Nanobody design against a BFN domain-containing protein from Coriobacteriia

A phenylalanine on a loop near the end of the chain is the most distinctive residue of this site on the target, a BFN domain-containing protein from Coriobacteriia. Around it lie other loops, a short helical stretch and strands bearing hydrophobic residues and a lysine. All structures and outcomes here were computed, and none was measured.

Target sequence: MSLKRMDIQTVVVGGGPISSVIVLRLHDPRGVSSLSLPIKIGTIEASAISLGIDQESTERPLTHDLLRSVLDSLDADIKSVRIVGVRGTTFFSQIELISKEGEHIYVDARPSDAIALAVRTNAPIFADESVLEIAAAPDFTDVEKDVHAQEFEEFRQFIEGVSPEDFS

Starting nanobody: QVQLVESGGGLVQPRGSLRLSCAASGFTFDIFFMSWYRQAPGKEREMVSTIWIEVGLTNYSDSVKGRFTISRDNAKNTVYLHMNSLKPEDTAVYYCNAKAGLESPWGQGTQVTVSS

Predicted complex (target, then binder):
Amino acid sequence: MSLKRMDIQTVVVGGGPISSVIVLRLHDPRGVSSLSLPIKIGTIEASAISLGIDQESTERPLTHDLLRSVLDSLDADIKSVRIVGVRGTTFFSQIELISKEGEHIYVDARPSDAIALAVRTNAPIFADESVLEIAAAPDFTDVEKDVHAQEFEEFRQFIEGVSPEDFS
Amino acid sequence: QVQLVESGGGLVQPRGSLRLSCAASGFTFDIFFMSWYRQAPGKEREMVSTIWIEVGLTNYSDSVKGRFTISRDNAKNTVYLHMNSLKPEDTAVYYCNAKAGLESPWGQGTQVTVSS
């Protein structure tokens, strides 16, 4: 297993027929490579990640804020979040915890939940090289722009009742 | 064994339009993304557009951005390339490629010719 550091490139909160997605990008301190890993997530989870990135405070904790508070109450630290596998189009991740006693504990989690917690705790995000080999692709630098244009066109097609057999 | 079948190529006037189709069959893995590439005589094969099948994200080369649209019909395991405002430099054999697990099969290609 060879873990590669990942950055959050963007979070797309989908609506209507468009899926929500988080796009991770391979960390490259030289800034030359643009290898991206898009992961489909739920809309609620996409919103949770987006709120965590903005570090917005709410009067009541969201579920992932509560989870962070529980870990804090147990004196446990999150050391990393890891995208460790993919089967079909389903991604698997682990949260690496350090217990109060210094033990390393790995908890299976959906990537969306793991990342939502990572952004709230500033834990680094990694992906296994085998996951990147299967699911990552280059040239995602304009993802937000392309997604908005695509969402508009798919929405137009849906509303107008035009169904090119090509659109999902 | 995954098989990709392209169709929809042909001869078209400049500023005209075409729709290419690529149907996937025979796969035992989910397809992560499908791409259109093209190769003009004497040139290297170049990426035109990619769509991530499950999430619907798309990407385009700069040379076609704004003129071409890729789309999917997941129920039919088919992607389409809608080509508008065609130019003579778009003349090429267009190939479909899919990423299915560690395999990356190609179709046999469809000729698009934009005449003067």

Numbering is sequential along each chain, without an antibody scheme. Mutations always belong to the binder, and each variant was made from and compared with the best design so far, the incumbent.

At the start, binder F32 in CDR1 lay against target V86, T89, F91, I134 and A135. In CDR2, W52, L57 and N59 met the target's loop phenylalanine, F140, and E54 formed a salt bridge with target K40. CDR3 reached target I134.

1. D30N+G101F changed a CDR1 aspartate that grazed target T89 and a CDR3 glycine that grazed target I134. The pair was predicted to be deleterious. The model could not place the binder reliably. A ring may have been too bulky at position 101, but the lost charge could also have mattered.

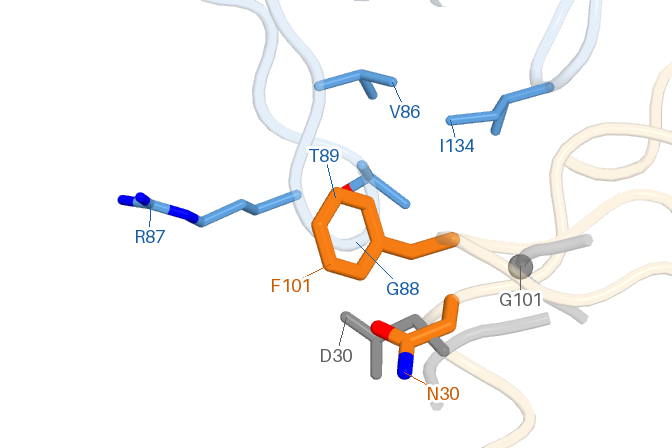
D30N+G101F near target G88, T89 and I134, with old side chains gray, new ones orange and target residues blue. Dashes in these pictures mark polar contacts in a single prediction; a bond that most other predictions lack is treated as absent in the text.

2. V55I+N59D altered CDR2, where V55 rested against target K40, and N59 touched target F140 and hydrogen-bonded to the backbone of target D139. This variant came out behind in the prediction, with no dependable binding mode. Aspartate lacks asparagine's side-chain donor and would bring negative charge to an acidic loop, a plausible cost, though V55I may have contributed.

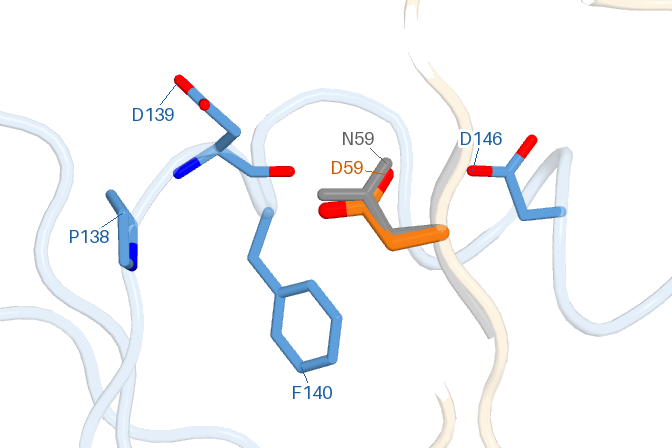
N59D, laid onto the earlier pose, beside target D139, F140 and D146.

3. I31P+F33W replaced two CDR1 residues: I31 had no lasting contact, and F33 lay against target A137. The prediction was neutral, so the incumbent stayed. The pose shifted, W33 kept the A137 contact, and binder F29 reached target G88. There was apparently room for a larger ring in this combination.

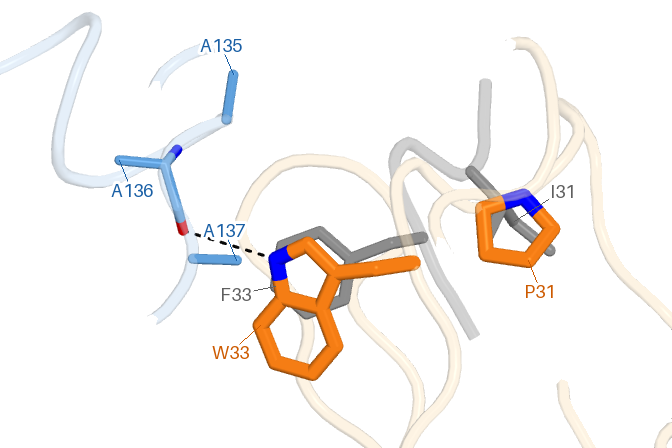
I31P+F33W beside target A135, A136 and A137.

4. L57A shortened a CDR2 side chain that touched target V21 and F140. It was predicted to be tolerated, but was not kept. In a shifted pose, alanine retained F140 and lost V21, suggesting that leucine's full reach was dispensable.

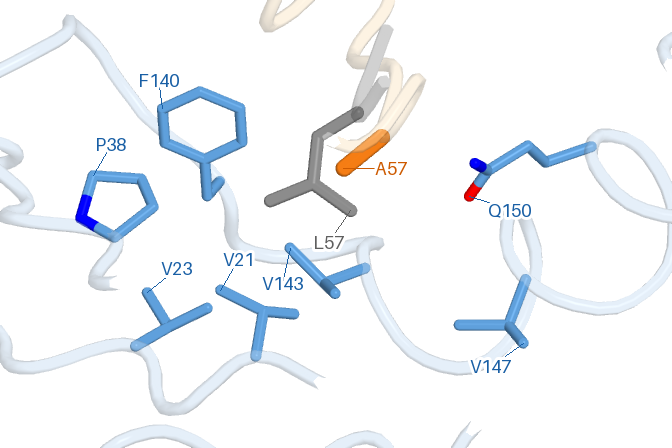
L57A with target V21, P38 and F140.

5. D30G+L57S+G101L removed that same leucine and the light contacts of D30 with target T89 and G101 with target I134. The combination was predicted to be damaging, and its placement was uncertain. Since alanine had been acceptable at 57, lost size alone was an unlikely cause. Serine's polarity, bulk at 101 and a more flexible CDR1 were all candidates.

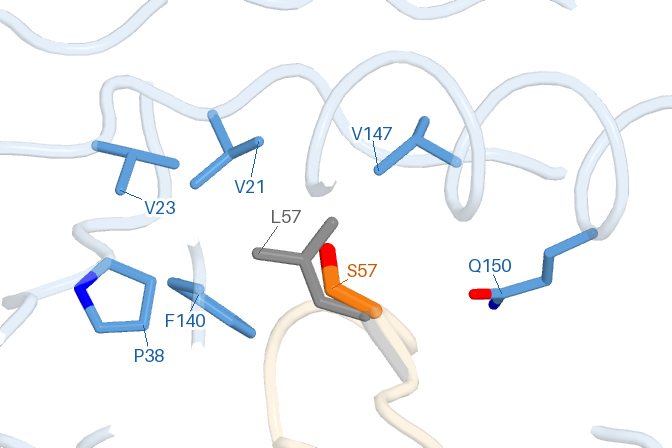
L57S, laid onto the earlier pose, near target V21, P38 and F140.

6. T50M+G101S changed a CDR2 threonine with no persistent contact, along with the glycine at the edge of target I134. The variant came out ahead in the prediction and became the incumbent. M50 reached target F140 and S101 brushed target G88 and I134, while binder L102 lost I134. Methionine's long, flexible side chain suits an aromatic neighbour and may explain the gain, though neither mutation was tested alone.

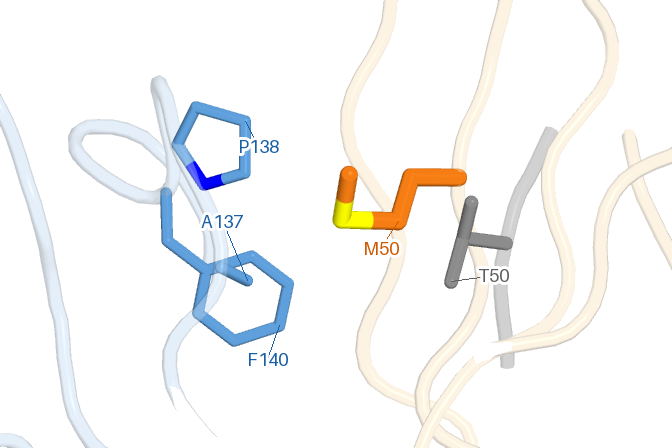
T50M with target A137, P138 and F140.

7. L57V+S101T put beta-branched residues in place of L57, now against target V21 and V143, and S101, lightly touching target G88 and I134. The predicted effect was strongly deleterious, and no reliable complex emerged. Branching next to the backbone restricts its conformations and may have disturbed either loop.

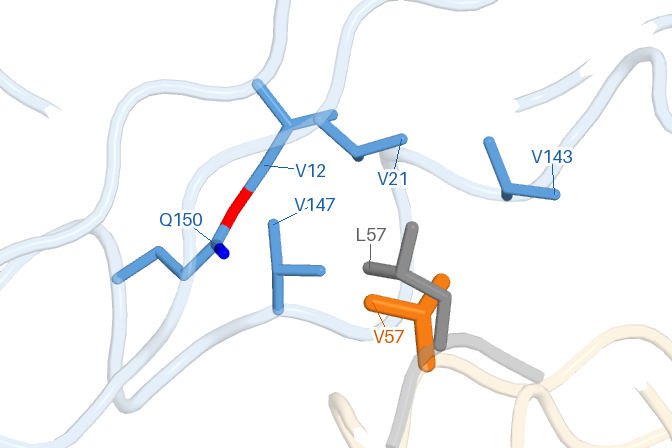
L57V, laid onto the earlier pose, near target V21, V143 and V147.

8. W52L exchanged a CDR2 tryptophan that lay against target V21, P38 and K40. It was predicted to be neutral and was set aside. L52 touched target P38 and F140, binder L57 regained F140, and binder V55 formed a backbone-to-backbone hydrogen bond with target S19. These contacts may have compensated for the missing ring.

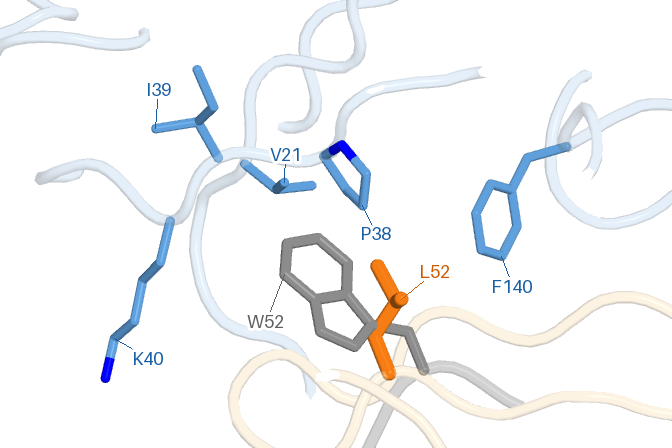
W52L among target V21, P38, K40 and F140.

9. F32L+V55P replaced the CDR1 ring resting on target T89, F91 and A135, and a valine that now only skimmed target S19 and Q150. In the prediction the pair fell behind, without a trustworthy pose. Leucine may have filled the hydrophobic patch less well, while proline would have removed a backbone donor from CDR2.

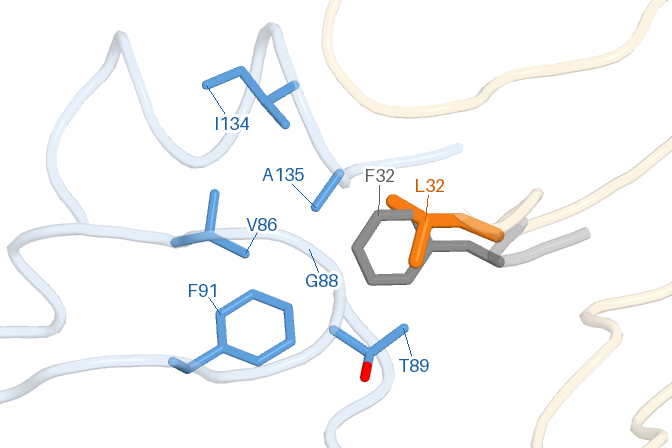
F32L facing target V86, T89, F91, I134 and A135.

10. D30L+F33P changed D30, then against target G88, and F33, which spanned target P38, A137 and F140. This was predicted to be severely damaging. The binder could not be docked with confidence. Proline would have removed a broad aromatic surface and constrained CDR1, although leucine at 30 may have shared the blame.

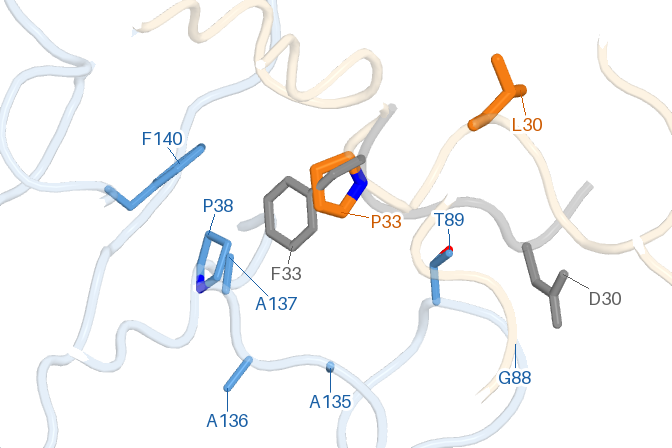
D30L+F33P, laid onto the earlier pose, near target P38, G88, A137 and F140.

11. E54Q removed the charge from the CDR2 residue that formed a salt bridge with target K40. The mutation was predicted to be tolerated, and the incumbent remained. Q54 lay against target T89 instead. Binder F33 gained target A136, and binder S61 gained target F140 as M50 lost it. The salt bridge seemed replaceable, perhaps because water weakens surface ion pairs.

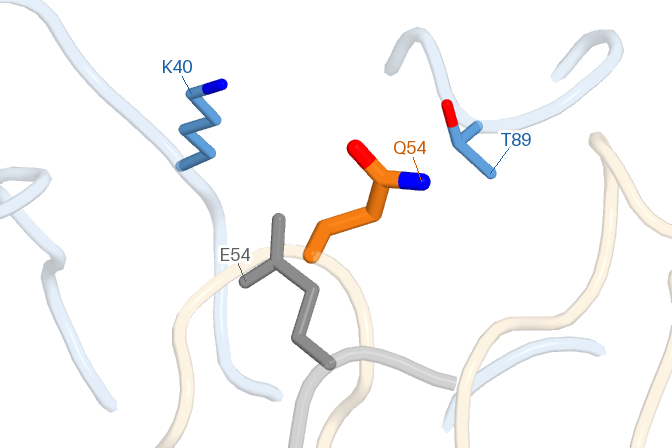
E54Q with target K40 and T89.

12. I31Y+F33W enlarged I31, which brushed target T89, and F33, on target P38, A137 and F140. The prediction put this variant behind and left its pose unresolved. Tryptophan had been tolerated in variant 3, so tyrosine at 31 or the two rings together may have caused crowding. The background also differed by now.

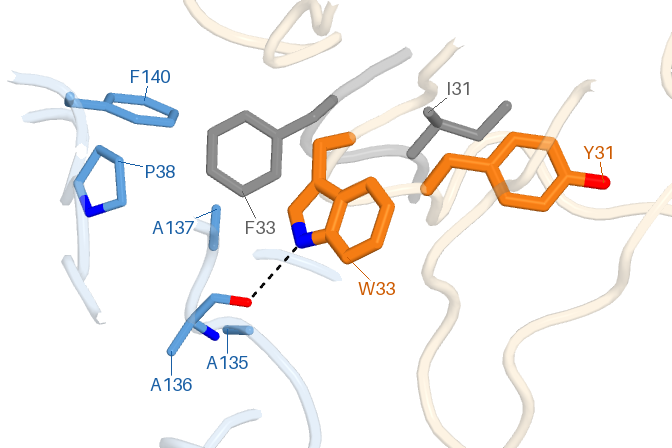
I31Y+F33W near target P38, A136, A137 and F140.

13. W52F+E54D shortened the tryptophan on target V21, P38 and K40 and the glutamate paired with that lysine. Together they were predicted to be neutral and were not carried forward. F52 touched target P38 and A137, while D54 kept the salt bridge and added a backbone hydrogen bond involving target S19. Preserving each residue's chemical character probably helped.

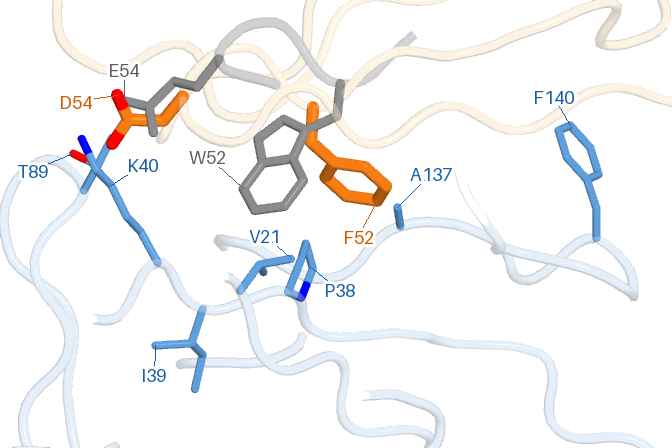
W52F+E54D with target P38, K40 and A137.

14. F32T+F33L+T58S removed the rings of F32, on target T89, F91 and A135, and F33, on target P38, A137 and F140. It also trimmed CDR2 T58, which grazed target D142, V143 and D146. The variant came out far behind in the prediction, with no credible placement. Losing both aromatic surfaces seemed a likelier cause than losing one peripheral methyl group.

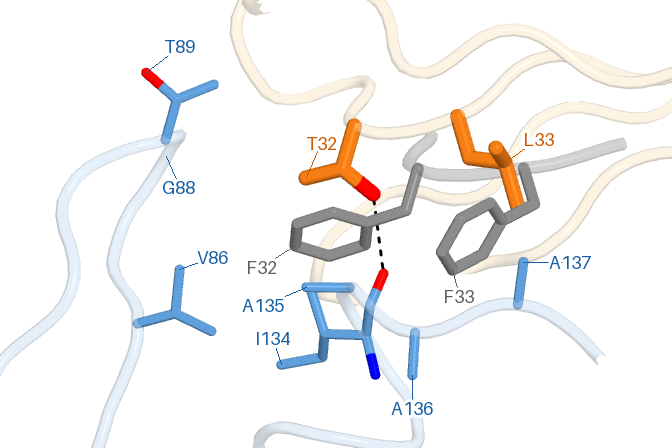
F32T+F33L near target V86, T89, I134, A135 and A137.

15. D30E+F33Y+E54Q changed the residues meeting target G88 (binder D30), target P38, A137 and F140 (binder F33), and target K40 (binder E54). The trio was predicted to be beneficial and became the incumbent. In a shifted pose, E30 had no stable contact, Y33 lay on target A137, Q54 met target T89, and binder L102 recovered target I134. Because E54Q alone had been neutral, the gain probably needed at least one CDR1 mutation. Tyrosine keeps the ring while adding a hydroxyl that can hydrogen-bond.

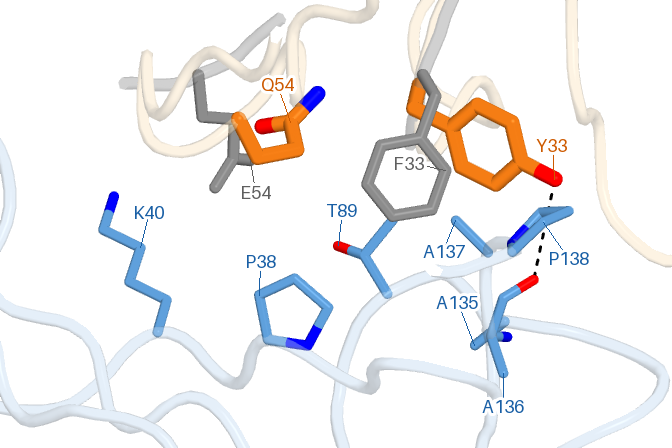
F33Y+E54Q with target P38, K40, T89, A136 and A137.

16. F29D put a small acid in place of a CDR1 ring that only skimmed target T89. It was predicted to be advantageous and was kept. D29 touched T89 just as lightly, the pose moved, and binder L102 lost target I134 again. The contacts did not explain the gain.

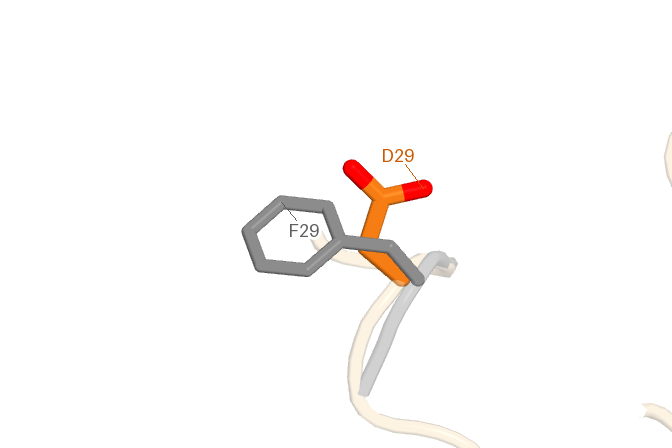
F29D, with the old binder laid onto the new pose and no target residue close enough to be drawn.

17. W52L+T58G reduced the tryptophan, now on target P38 and A137, and a threonine that no longer had a steady contact. The pair came out ahead in the prediction and was adopted. The pose shifted, L52 kept P38, G58 made no lasting contact, and binder L57 lost target V21. W52L had been neutral in an earlier background, so glycine's flexibility or the intervening mutations may have let CDR2 settle differently.

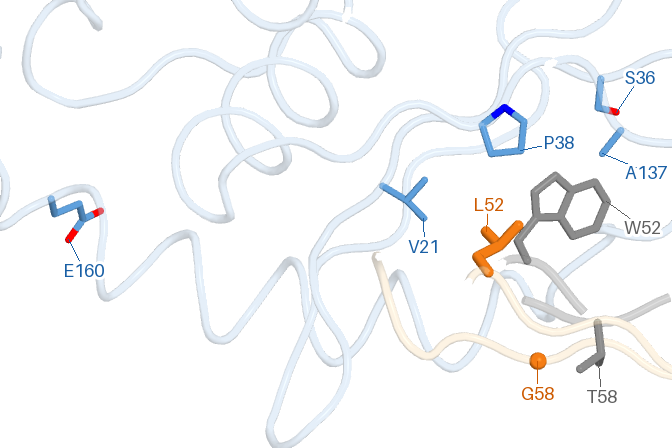
W52L+T58G near target V21, P38 and A137.

That last variant was the best overall, far ahead of the start in the prediction and with a confidently modelled interface. It carried F29D+D30E+F33Y+T50M+W52L+E54Q+T58G+G101S.

Final nanobody: QVQLVESGGGLVQPRGSLRLSCAASGFTDEIFYMSWYRQAPGKEREMVSMILIQVGLGNYSDSVKGRFTISRDNAKNTVYLHMNSLKPEDTAVYYCNAKASLESPWGQGTQVTVSS

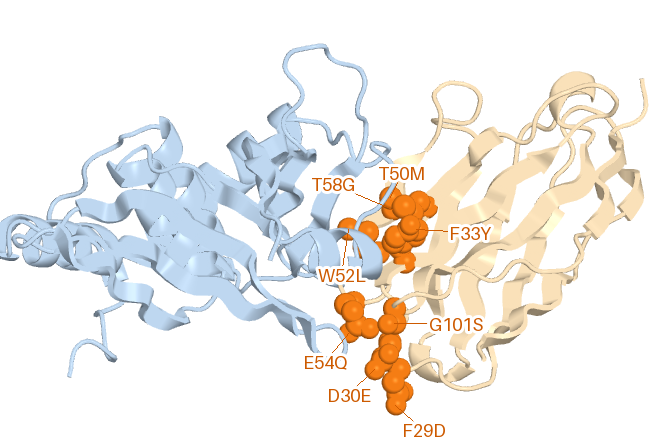
The whole final complex, with the target pale blue, the binder pale orange and side chains that differ from the start as orange spheres.

The predictions favored two aromatic residues in CDR1. In the final model, binder F32 covered target V86, T89, F91, I134 and A135. Binder Y33 lay on target A137 and P138 and hydrogen-bonded to the backbone of target A136.

In CDR2 they favored mostly medium-sized hydrophobic side chains. Binder M50 and N59 met target F140, L52 met target P38, and L57 reached target I18 and V143. Binder V55 touched target S19, V21 and K40, with a backbone hydrogen bond to S19. Neutral Q54 against target T89 sufficed without a salt bridge. In CDR3, K99 and L102 held target E133 and I134, with a small serine at 101.

The predictions argued against removing the ring at binder 32 or 33, placing anything larger than serine at 101, or putting an acid at 59. Each of these warnings came from combined mutations, so none established the cost of a single substitution.